# Editing a minibinder against a putative quinol monooxygenase

The target, a putative quinol monooxygenase from Microbacteriaceae: MTYLLINKLTTQPGKRDEVTQILLTSGAAFDDQEACLMSLVSHDTNEDDVVWVQDVWTDRAAHERAMADPRMQEYVRAAIPLLAGMPEQHEIVVAGGKIPFDLG

The starting minibinder, 73 residues long: GKSASEIYKIMERLYNKYKAEIESSKKLSPEEQKELKQEIAHIAMLYYADKGEEMTEEELDEELEEVVEEAIQ

Predicted complex (target, then binder):
């Protein structure tokens, strides 16, 4: 089933743009993979140090393969010192909606 | 090897265990608590970034315990 990960990241003061660039770079590295249907990096409107990341995958195994990629591990390691706390991650299945991709 | 989901859940569980211990301490100021929570979060995130290959769950637990105990004692 179509798999959605929502991550809330809190950055060190003044580091939101740098974290954003890491996230956009890592997302672009997987743009040509059929399994990553959408990747959004968004800035919280109220908190200057909060970034939201929403990734949609064709299935859980596709996400697991992406996370096993050494390039992704390097992006994660680079972001860690720029974060002020633990990410909050929500793992959910897309049931439908007005979306730019087909549900399989 | 453990899946990314399994590794994330281990990281989250251990972080929350020690976050709760830090927050219940009467020996740390609010700013000291914030800094210590950030430190243990970074340690836990490195475990996740390495896919649990550089240390075991038990070693992560021990490292977090040591860091928190040294700060609170």
């Amino acid at each position: 089933m179509t798999y959605l990960l929502i991550n809330k990241l809190t950055t060190q003061p003044g580091k939101r743009d740098e974290v954003t660039q890491i996230l956009l770079t890592s997302g672009a590295a997987f743009d040509d993979q059929e399994a990553c249907l959408m990747s959004l990096v968004s800035h919280d409107t109220n908190e200057d140090d909060v970034v939201w990341v929403q990734d949609v995958w064709t299935d859980r195994a596709a996400h697991e393969r992406a996370m096993a990629d050494p390039r992704m591990q390097e992006y994660v390691r680079a972001a860690i010192p720029l974060l002020a706390g633990m990410p909050e991650q929500h793992e959910i299945v897309v049931a439908g909606g007005k979306i730019p991709f087909d549900l399989g | 090897g453990k899946s990314a989901s399994e590794i994330y859940k281990i990281m989250e569980r251990l972080y929350n265990k020690y976050k709760a211990e830090i927050e219940s301490s009467k020996k740390l100021s609010p700013e000291e608590q914030k800094e210590l929570k950030q430190e243990i979060a970074h340690i836990a995130m490195l475990y996740y970034a390495d896919k649990g290959e550089e240390m075991t769950e038990e070693e992560l637990d021990e490292e977090l315990e040591e860091v928190v105990e040294e700060a609170i004692q």

The site combined a helical surface of the target, including Glu64, Met67, Val76 and Ile80, with a loop running from Leu83 to Pro87. The binder's first helix hydrogen-bonded to target Glu64 through the backbone of Ala4 and Ser5, set Tyr8 against target Gln89, and laid Met11 and Tyr15 on target Met86. Its second helix brought Gln38, Ala41, His42 and Met45 to the loop, then continued across the helical surface.

All structures and outcomes here were computed, so statements about binding describe predicted interface quality, untested by experiment. Each variant was made from the best binder so far, called the template, and compared with it.

## p.Ala41Glu

The edit p.Ala41Glu ranked far worse than the starting design. Binder Ala41, in the second helix, had rested its methyl group against target Gly85 and Met86, whereas the variant could not be placed reliably on the target. This close approach to the loop probably left little room for a long side chain, or for the water its charge would need.

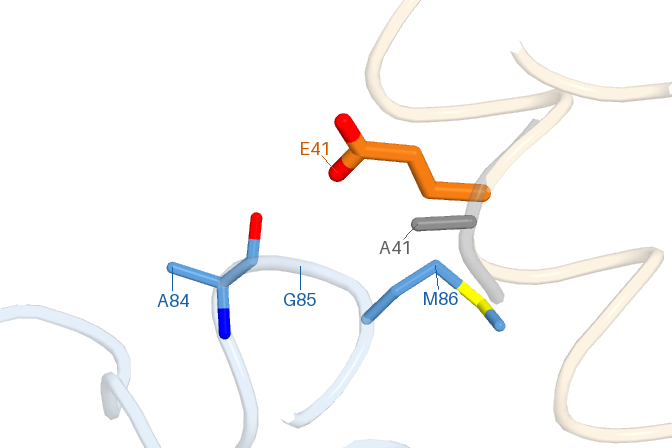
The edit p.Ala41Glu beside target Ala84, Gly85 and Met86, with the old side chain gray, the new one orange and target residues blue. The close-ups each come from a single predicted structure, whose polar contacts are dashed; the text follows the consensus of the predictions, so the two can differ.

## p.Lys51Leu

With p.Lys51Leu, the variant ranked better and became the template. Lys51, in the binder loop after the second helix, had leaned on target Gln73; leucine instead met target Met67 and Ala68, nonpolar partners that plausibly suited it. Elsewhere, binder Ser5 gained a hydrogen bond to target Glu91, and binder Asp50 lost its salt bridge with target Arg77.

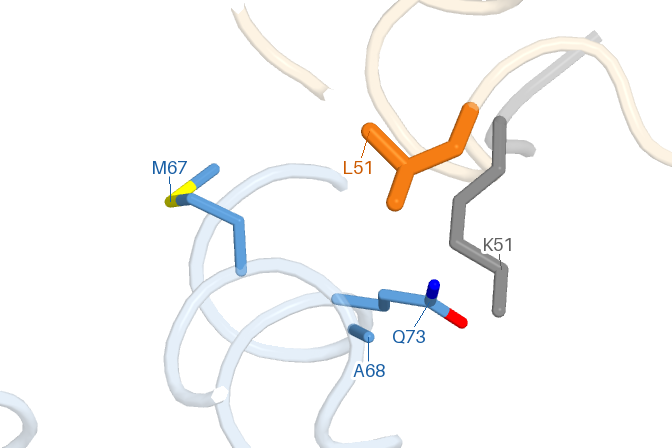
The edit p.Lys51Leu with target Met67, Ala68 and Gln73.

## p.His42Ile + p.Met45Phe

The pair p.His42Ile + p.Met45Phe was far inferior by the score. In the template, His42 hydrogen-bonded to the backbone of target Ile80 and Leu83, while Met45 lay among target Ile80, Leu83 and Pro87. The variant gave no dependable complex. An isoleucine side chain cannot make those bonds, and a rigid phenyl ring may have fitted poorly where methionine could bend.

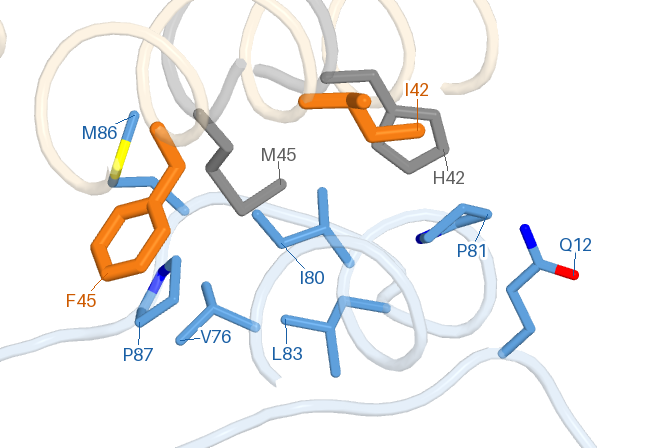
The edits p.His42Ile + p.Met45Phe near target Ile80, Pro81, Leu83 and Pro87.

## p.Tyr8Thr + p.Gln38Ile + p.His42Trp + p.Tyr48Ile

These four edits together underperformed in silico. Binder Trp42 kept histidine's backbone hydrogen bonds, but Thr8 lost hold of target Pro87 and Gln89, Ile48 left target Met67, and Ile38 gave up the bond to target Gln12. The first helix also lost its bonds to target Glu64 and Glu91. Shrinking the two tyrosines may have contributed, though no single edit could be blamed.

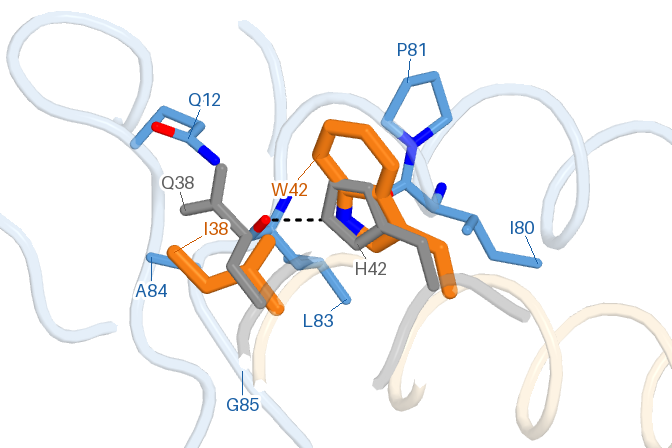
The edits p.Gln38Ile + p.His42Trp near target Gln12, Ile80, Leu83 and Ala84.

## p.Tyr15Arg

The edit p.Tyr15Arg was predicted to diminish binding sharply. Binder Tyr15 had covered target Met86 from the first helix, and with arginine no credible docking emerged. Aromatic rings pair well with methionine's polarizable sulfur, and a flexible, charged side chain was probably a poor substitute.

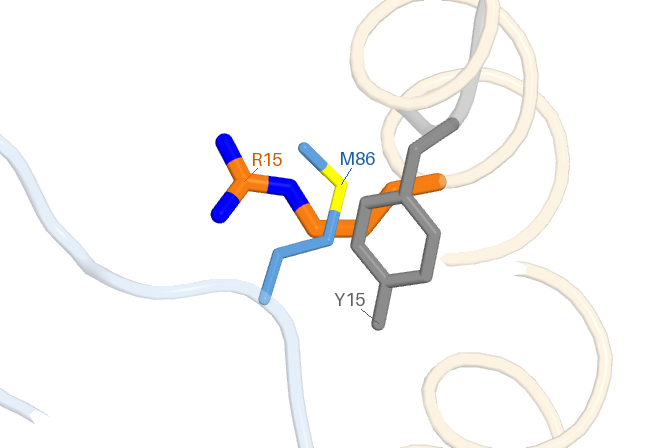
The edit p.Tyr15Arg beside target Met86.

## p.His42Ile

On its own, p.His42Ile ranked worse. Binder Ile42 still touched target Ile80, but lost the contact with target Pro81 and the hydrogen bonds to the backbone of Ile80 and Leu83. Binder Tyr8 also lost its bond to target Gln89, while the Asp50 salt bridge returned. Nonpolar contact apparently could not replace histidine's polar anchoring. The milder decline here suggested that p.Met45Phe had added to the earlier pair's loss.

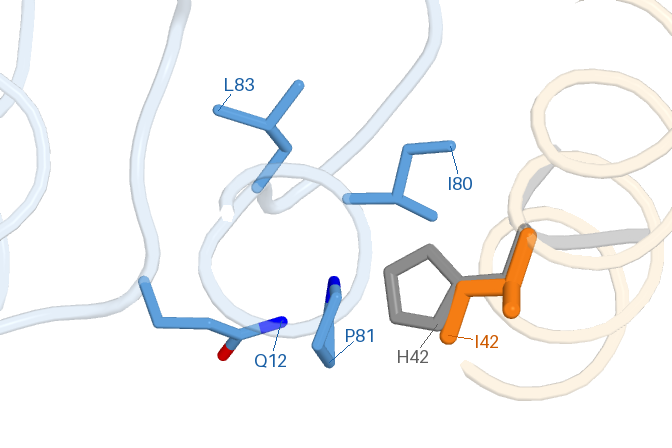
The edit p.His42Ile with target Gln12, Ile80, Pro81 and Leu83.

## p.Ser5Thr + p.Leu51Val

The variant carrying p.Ser5Thr + p.Leu51Val was inferior by the score. Binder Thr5 kept the hydrogen bond to target Glu91 but lost its backbone bond to Glu64. Binder Val51, shorter than leucine, only grazed target Met67 and Gln73. Either loss could have mattered, and the restored salt bridge from binder Asp50 did not compensate.

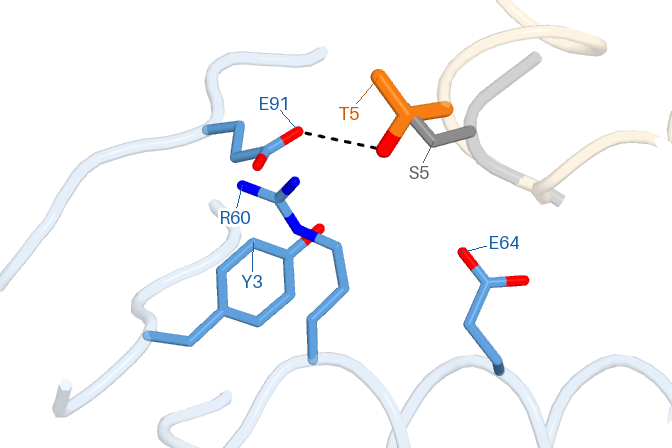
The edit p.Ser5Thr with target Tyr3, Arg60, Glu64 and Glu91.

## p.Lys2Leu

The edit p.Lys2Leu ranked about the same and was not kept. Neither side chain at this position near the binder's amino terminus made lasting contact with the target. Binder Asp50 again paired with target Arg77, without evident benefit.

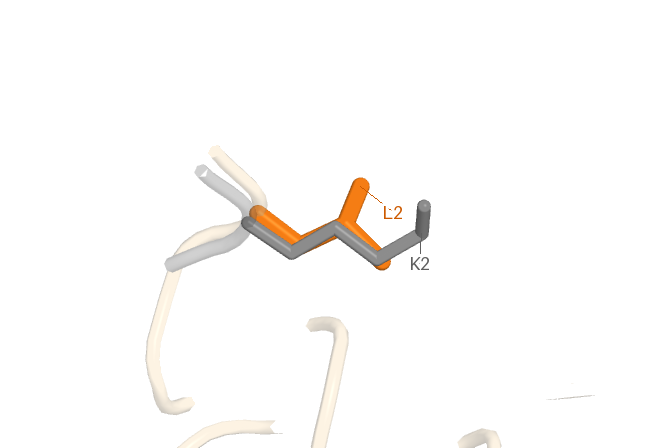
The edit p.Lys2Leu, with no target residue near enough to draw.

## p.Ala44Thr + p.Asp50Glu

Combining p.Ala44Thr + p.Asp50Glu in the second helix gave a variant that greatly underperformed in silico. Binder Glu50 formed a salt bridge with target Arg77, which aspartate had only brushed, while Thr44, like alanine, scarcely reached target Met86. Binder Ala41 lost its packing against that methionine. Branched threonine may have disturbed the helix, but the contacts did not explain so large a decline.

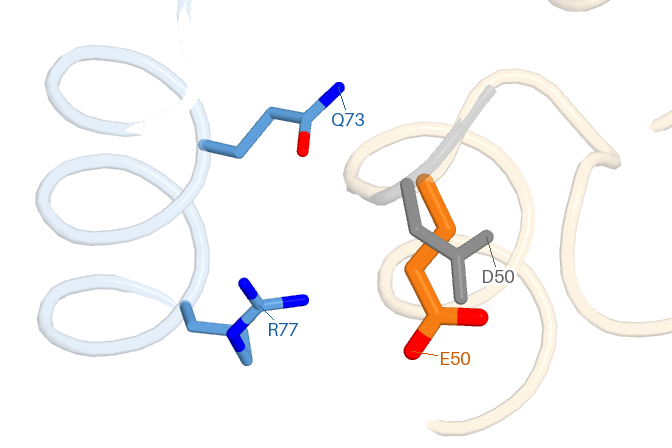
The edit p.Asp50Glu beside target Gln73 and Arg77.

## p.Ala4Ser + p.Glu12Leu + p.Gln38Asp + p.Tyr48Leu

This combination left predicted binding essentially unchanged, and the template stood. Binder Ser4, Asp38 and Ala49 added hydrogen bonds to target Glu64, Gly85 and Gln73, respectively, while binder Leu12 stayed marginal. In exchange, binder Leu48 left target Met67, Ser5 lost its backbone bond to target Glu64, and Ala41 slipped off target Met86. The gains and losses may have cancelled.

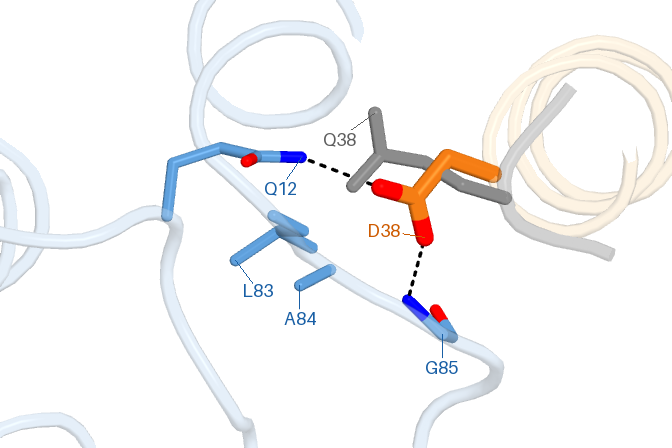
The edit p.Gln38Asp with target Gln12, Leu83, Ala84 and Gly85.

## p.Tyr8Trp + p.Gln38Thr

The pair p.Tyr8Trp + p.Gln38Thr was predicted to boost binding, and both edits entered the template. Binder Trp8 gave up tyrosine's hydrogen bonds to the backbone of target Pro87 and Gln89 and laid its broader ring against both residues. Binder Thr38 stayed against target Ala84, exchanging a bond to target Gln12 for one to the Ala84 backbone. Aromatic packing on proline, a shorter link to the loop, or both could have helped.

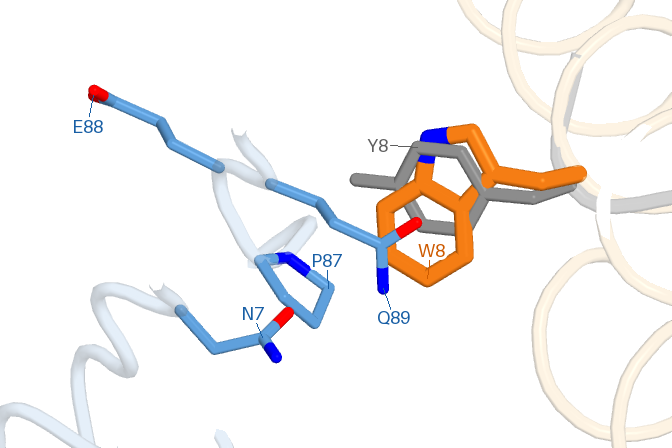
The edit p.Tyr8Trp with target Asn7, Pro87, Glu88 and Gln89.

## p.Ala4Ser + p.Trp8Tyr + p.Met45Leu + p.Ala49Pro

With these four edits, the variant ranked far worse than the new template. No trustworthy arrangement of the two chains was found. Binder Ala49 had touched target Val76 from within the second helix, where proline, lacking a backbone amide hydrogen, was a plausible source of disruption. Reversing the tryptophan edit may also have cost packing, but neither effect was isolated.

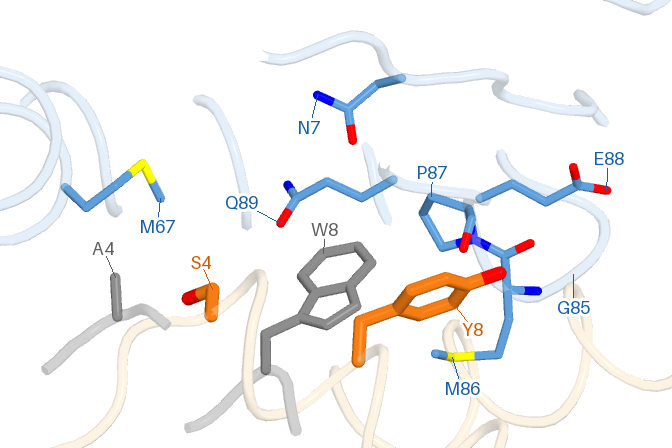
The edits p.Ala4Ser + p.Trp8Tyr, laid onto the template's pose, near target Met67, Pro87 and Gln89.

## p.Ser5Arg + p.Ala41Val

By the score, p.Ser5Arg + p.Ala41Val was comparable to the template and was not adopted. Binder Arg5 kept the backbone bond to target Glu64 and formed a salt bridge with target Glu91, perhaps offset by the nearby positive charge of target Arg60. Binder Val41 preserved alanine's contacts with target Gly85 and Met86, suggesting room for a modest nonpolar enlargement.

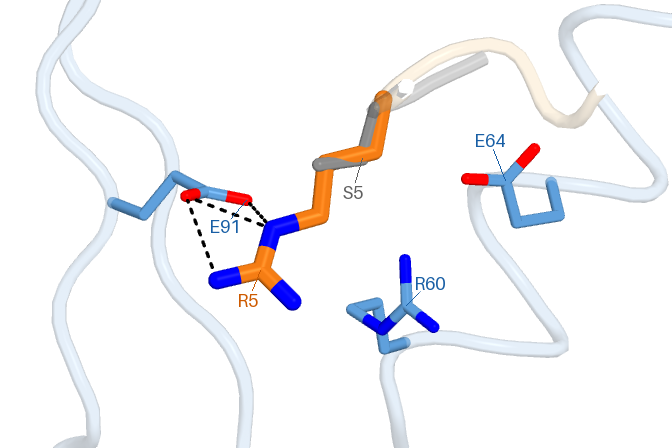
The edit p.Ser5Arg among target Arg60, Glu64 and Glu91.

## p.Ala4Ser + p.Thr38Asn + p.Ala41Ser + p.Leu46Ala

This set was predicted to diminish binding. Binder Asn38 bonded to the backbone of target Gly85 but abandoned Ala84, and binder Ala46 hardly reached target Ile80, which leucine had covered. Binder Ser41 retained its loop contacts. The lost packing may have outweighed an extra bond from binder Ser4 to target Glu64 and the returning Asp50 salt bridge.

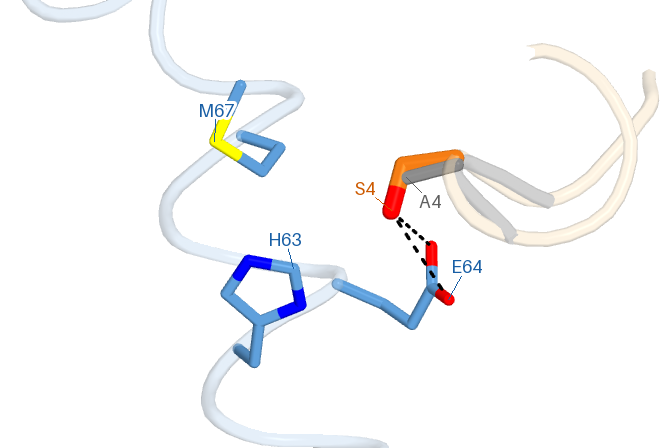
The edit p.Ala4Ser with target His63, Glu64 and Met67.

## p.Tyr15Glu + p.Leu46Phe + p.Ala49Glu + p.Leu51His

Together, these edits were far inferior by the score. Binder Tyr15, Leu46, Ala49 and Leu51 had all met nonpolar target residues: Met86, Ile80, Val76 and the Met67–Ala68 pair, respectively. The variant had no convincing placement. Presenting two carboxylates and a polar ring to such surfaces was probably unfavorable, although each edit's share was unknown.

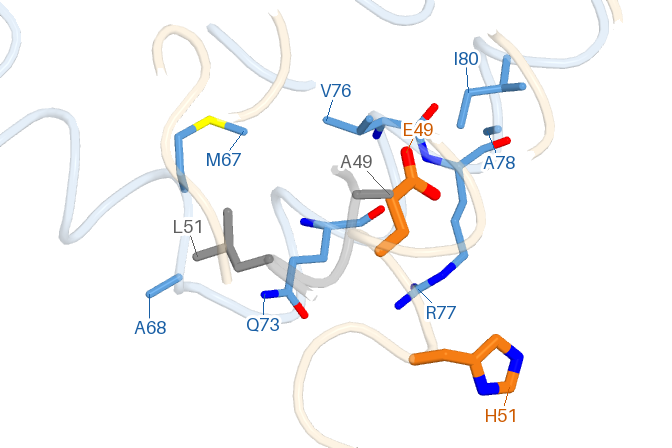
The edits p.Ala49Glu + p.Leu51His, laid onto the template's pose, near target Met67, Ala68, Val76 and Arg77.

## p.Met11Leu + p.Glu12Tyr + p.Thr38Ile + p.Ala41Gln

This variant underperformed by a wide margin in silico. Binder Leu11 maintained contact with target Met86, Tyr12 joined it, and Gln41 added a bond to the backbone of target Gly85. However, binder Ile38 lost threonine's hydrogen bond and most of its contact with target Ala84, and binder Met45 parted from target Leu83. The long glutamine may have wedged the helix away from the loop, consistent with the result for glutamate at 41.

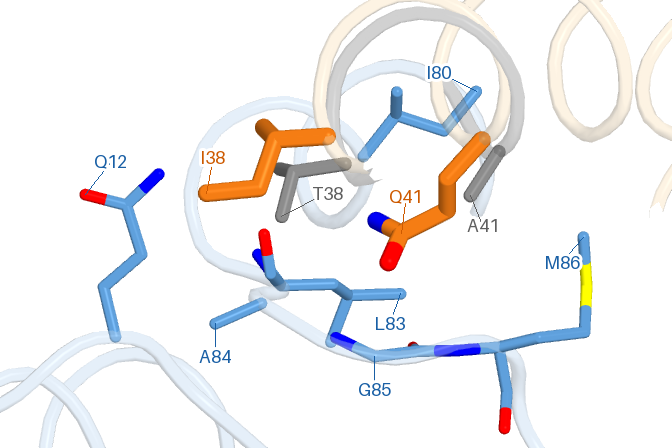
The edits p.Thr38Ile + p.Ala41Gln along target Leu83, Ala84, Gly85 and Met86.

## p.Ser3Thr + p.Ile7Ala + p.Met45Leu + p.Ala49Val

This combination was superior by the score, and all four edits passed into the template. Binder Leu45 kept contact with target Ile80 and Pro87 while trading Leu83 for Met86. Binder Val49 reached target Gln73 and Arg77 as well as alanine's partner, Val76. Binder Thr3 remained peripheral and Ala7 had no stable target contact, so a better fit along the second helix was the likeliest explanation, though unproven. Leucine at 45, present in an earlier rejected variant, was evidently acceptable in this setting.

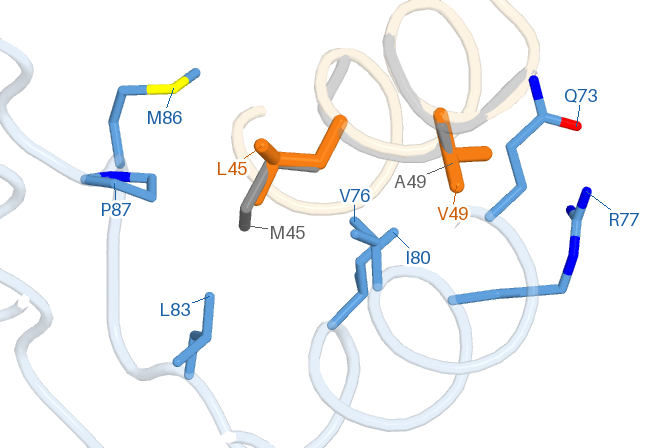
The edits p.Met45Leu + p.Ala49Val with target Gln73, Val76, Arg77, Ile80, Met86 and Pro87.

## p.Ala4Gln + p.Tyr15Trp + p.Leu45Ser + p.Val49Ala

The variant with these edits ranked far worse. Binder Ser45 touched only target Ile80, losing Met86 and Pro87, and binder Ala49 retreated to target Val76 alone. Binder Trp15 still covered target Met86, and Gln4 added contact with target His63 and a bond to Gln89. Those additions apparently could not repay the nonpolar surface removed from the second helix.

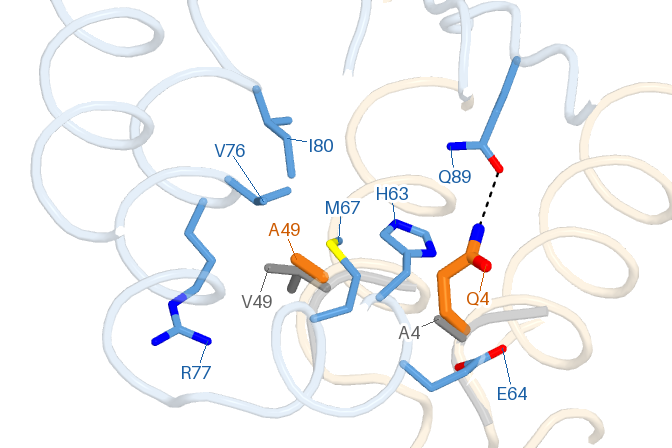
The edits p.Ala4Gln + p.Val49Ala with target His63, Glu64, Met67, Val76 and Gln89.

## The final design

The best design overall: GKTASEAWKIMERLYNKYKAEIESSKKLSPEEQKELKTEIAHIALLYYVDLGEEMTEEELDEELEEVVEEAIQ

It carried p.Ser3Thr + p.Ile7Ala + p.Tyr8Trp + p.Gln38Thr + p.Met45Leu + p.Ala49Val + p.Lys51Leu, ranked far better than the starting design, and had a confidently predicted interface.

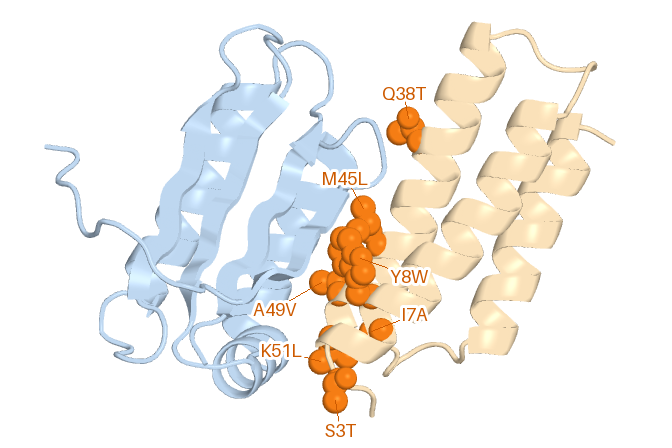
The final complex, with the target pale blue, the binder pale orange and side chains that differ from the start as orange spheres.

## What this target wants from a binder

The predictions favored close nonpolar packing around target Met86, Pro87 and Ile80, supplied by binder Trp8, Met11, Tyr15, Leu45 and Leu46, with a small residue such as alanine at 41. Binder Val49 and Leu51 extended this surface to target Val76 and Ala68. Only leucine at 51 improved the ranking as a lone edit; the other gains came in groups.

The favored polar contacts involved backbone atoms: binder His42 and Thr38 bonded to the target's main chain at Ile80, Leu83 and Ala84, and the binder's own main chain at 4 and 5 met target Glu64. A salt bridge to target Arg77 never accompanied an improvement.

Single edits argued against glutamate at binder position 41, arginine at 15 and isoleucine at 42. With less certainty, combined edits argued against glutamine at 41, isoleucine at 38, phenylalanine or serine at 45, proline or glutamate at 49, and shortening the leucines at 46 and 51.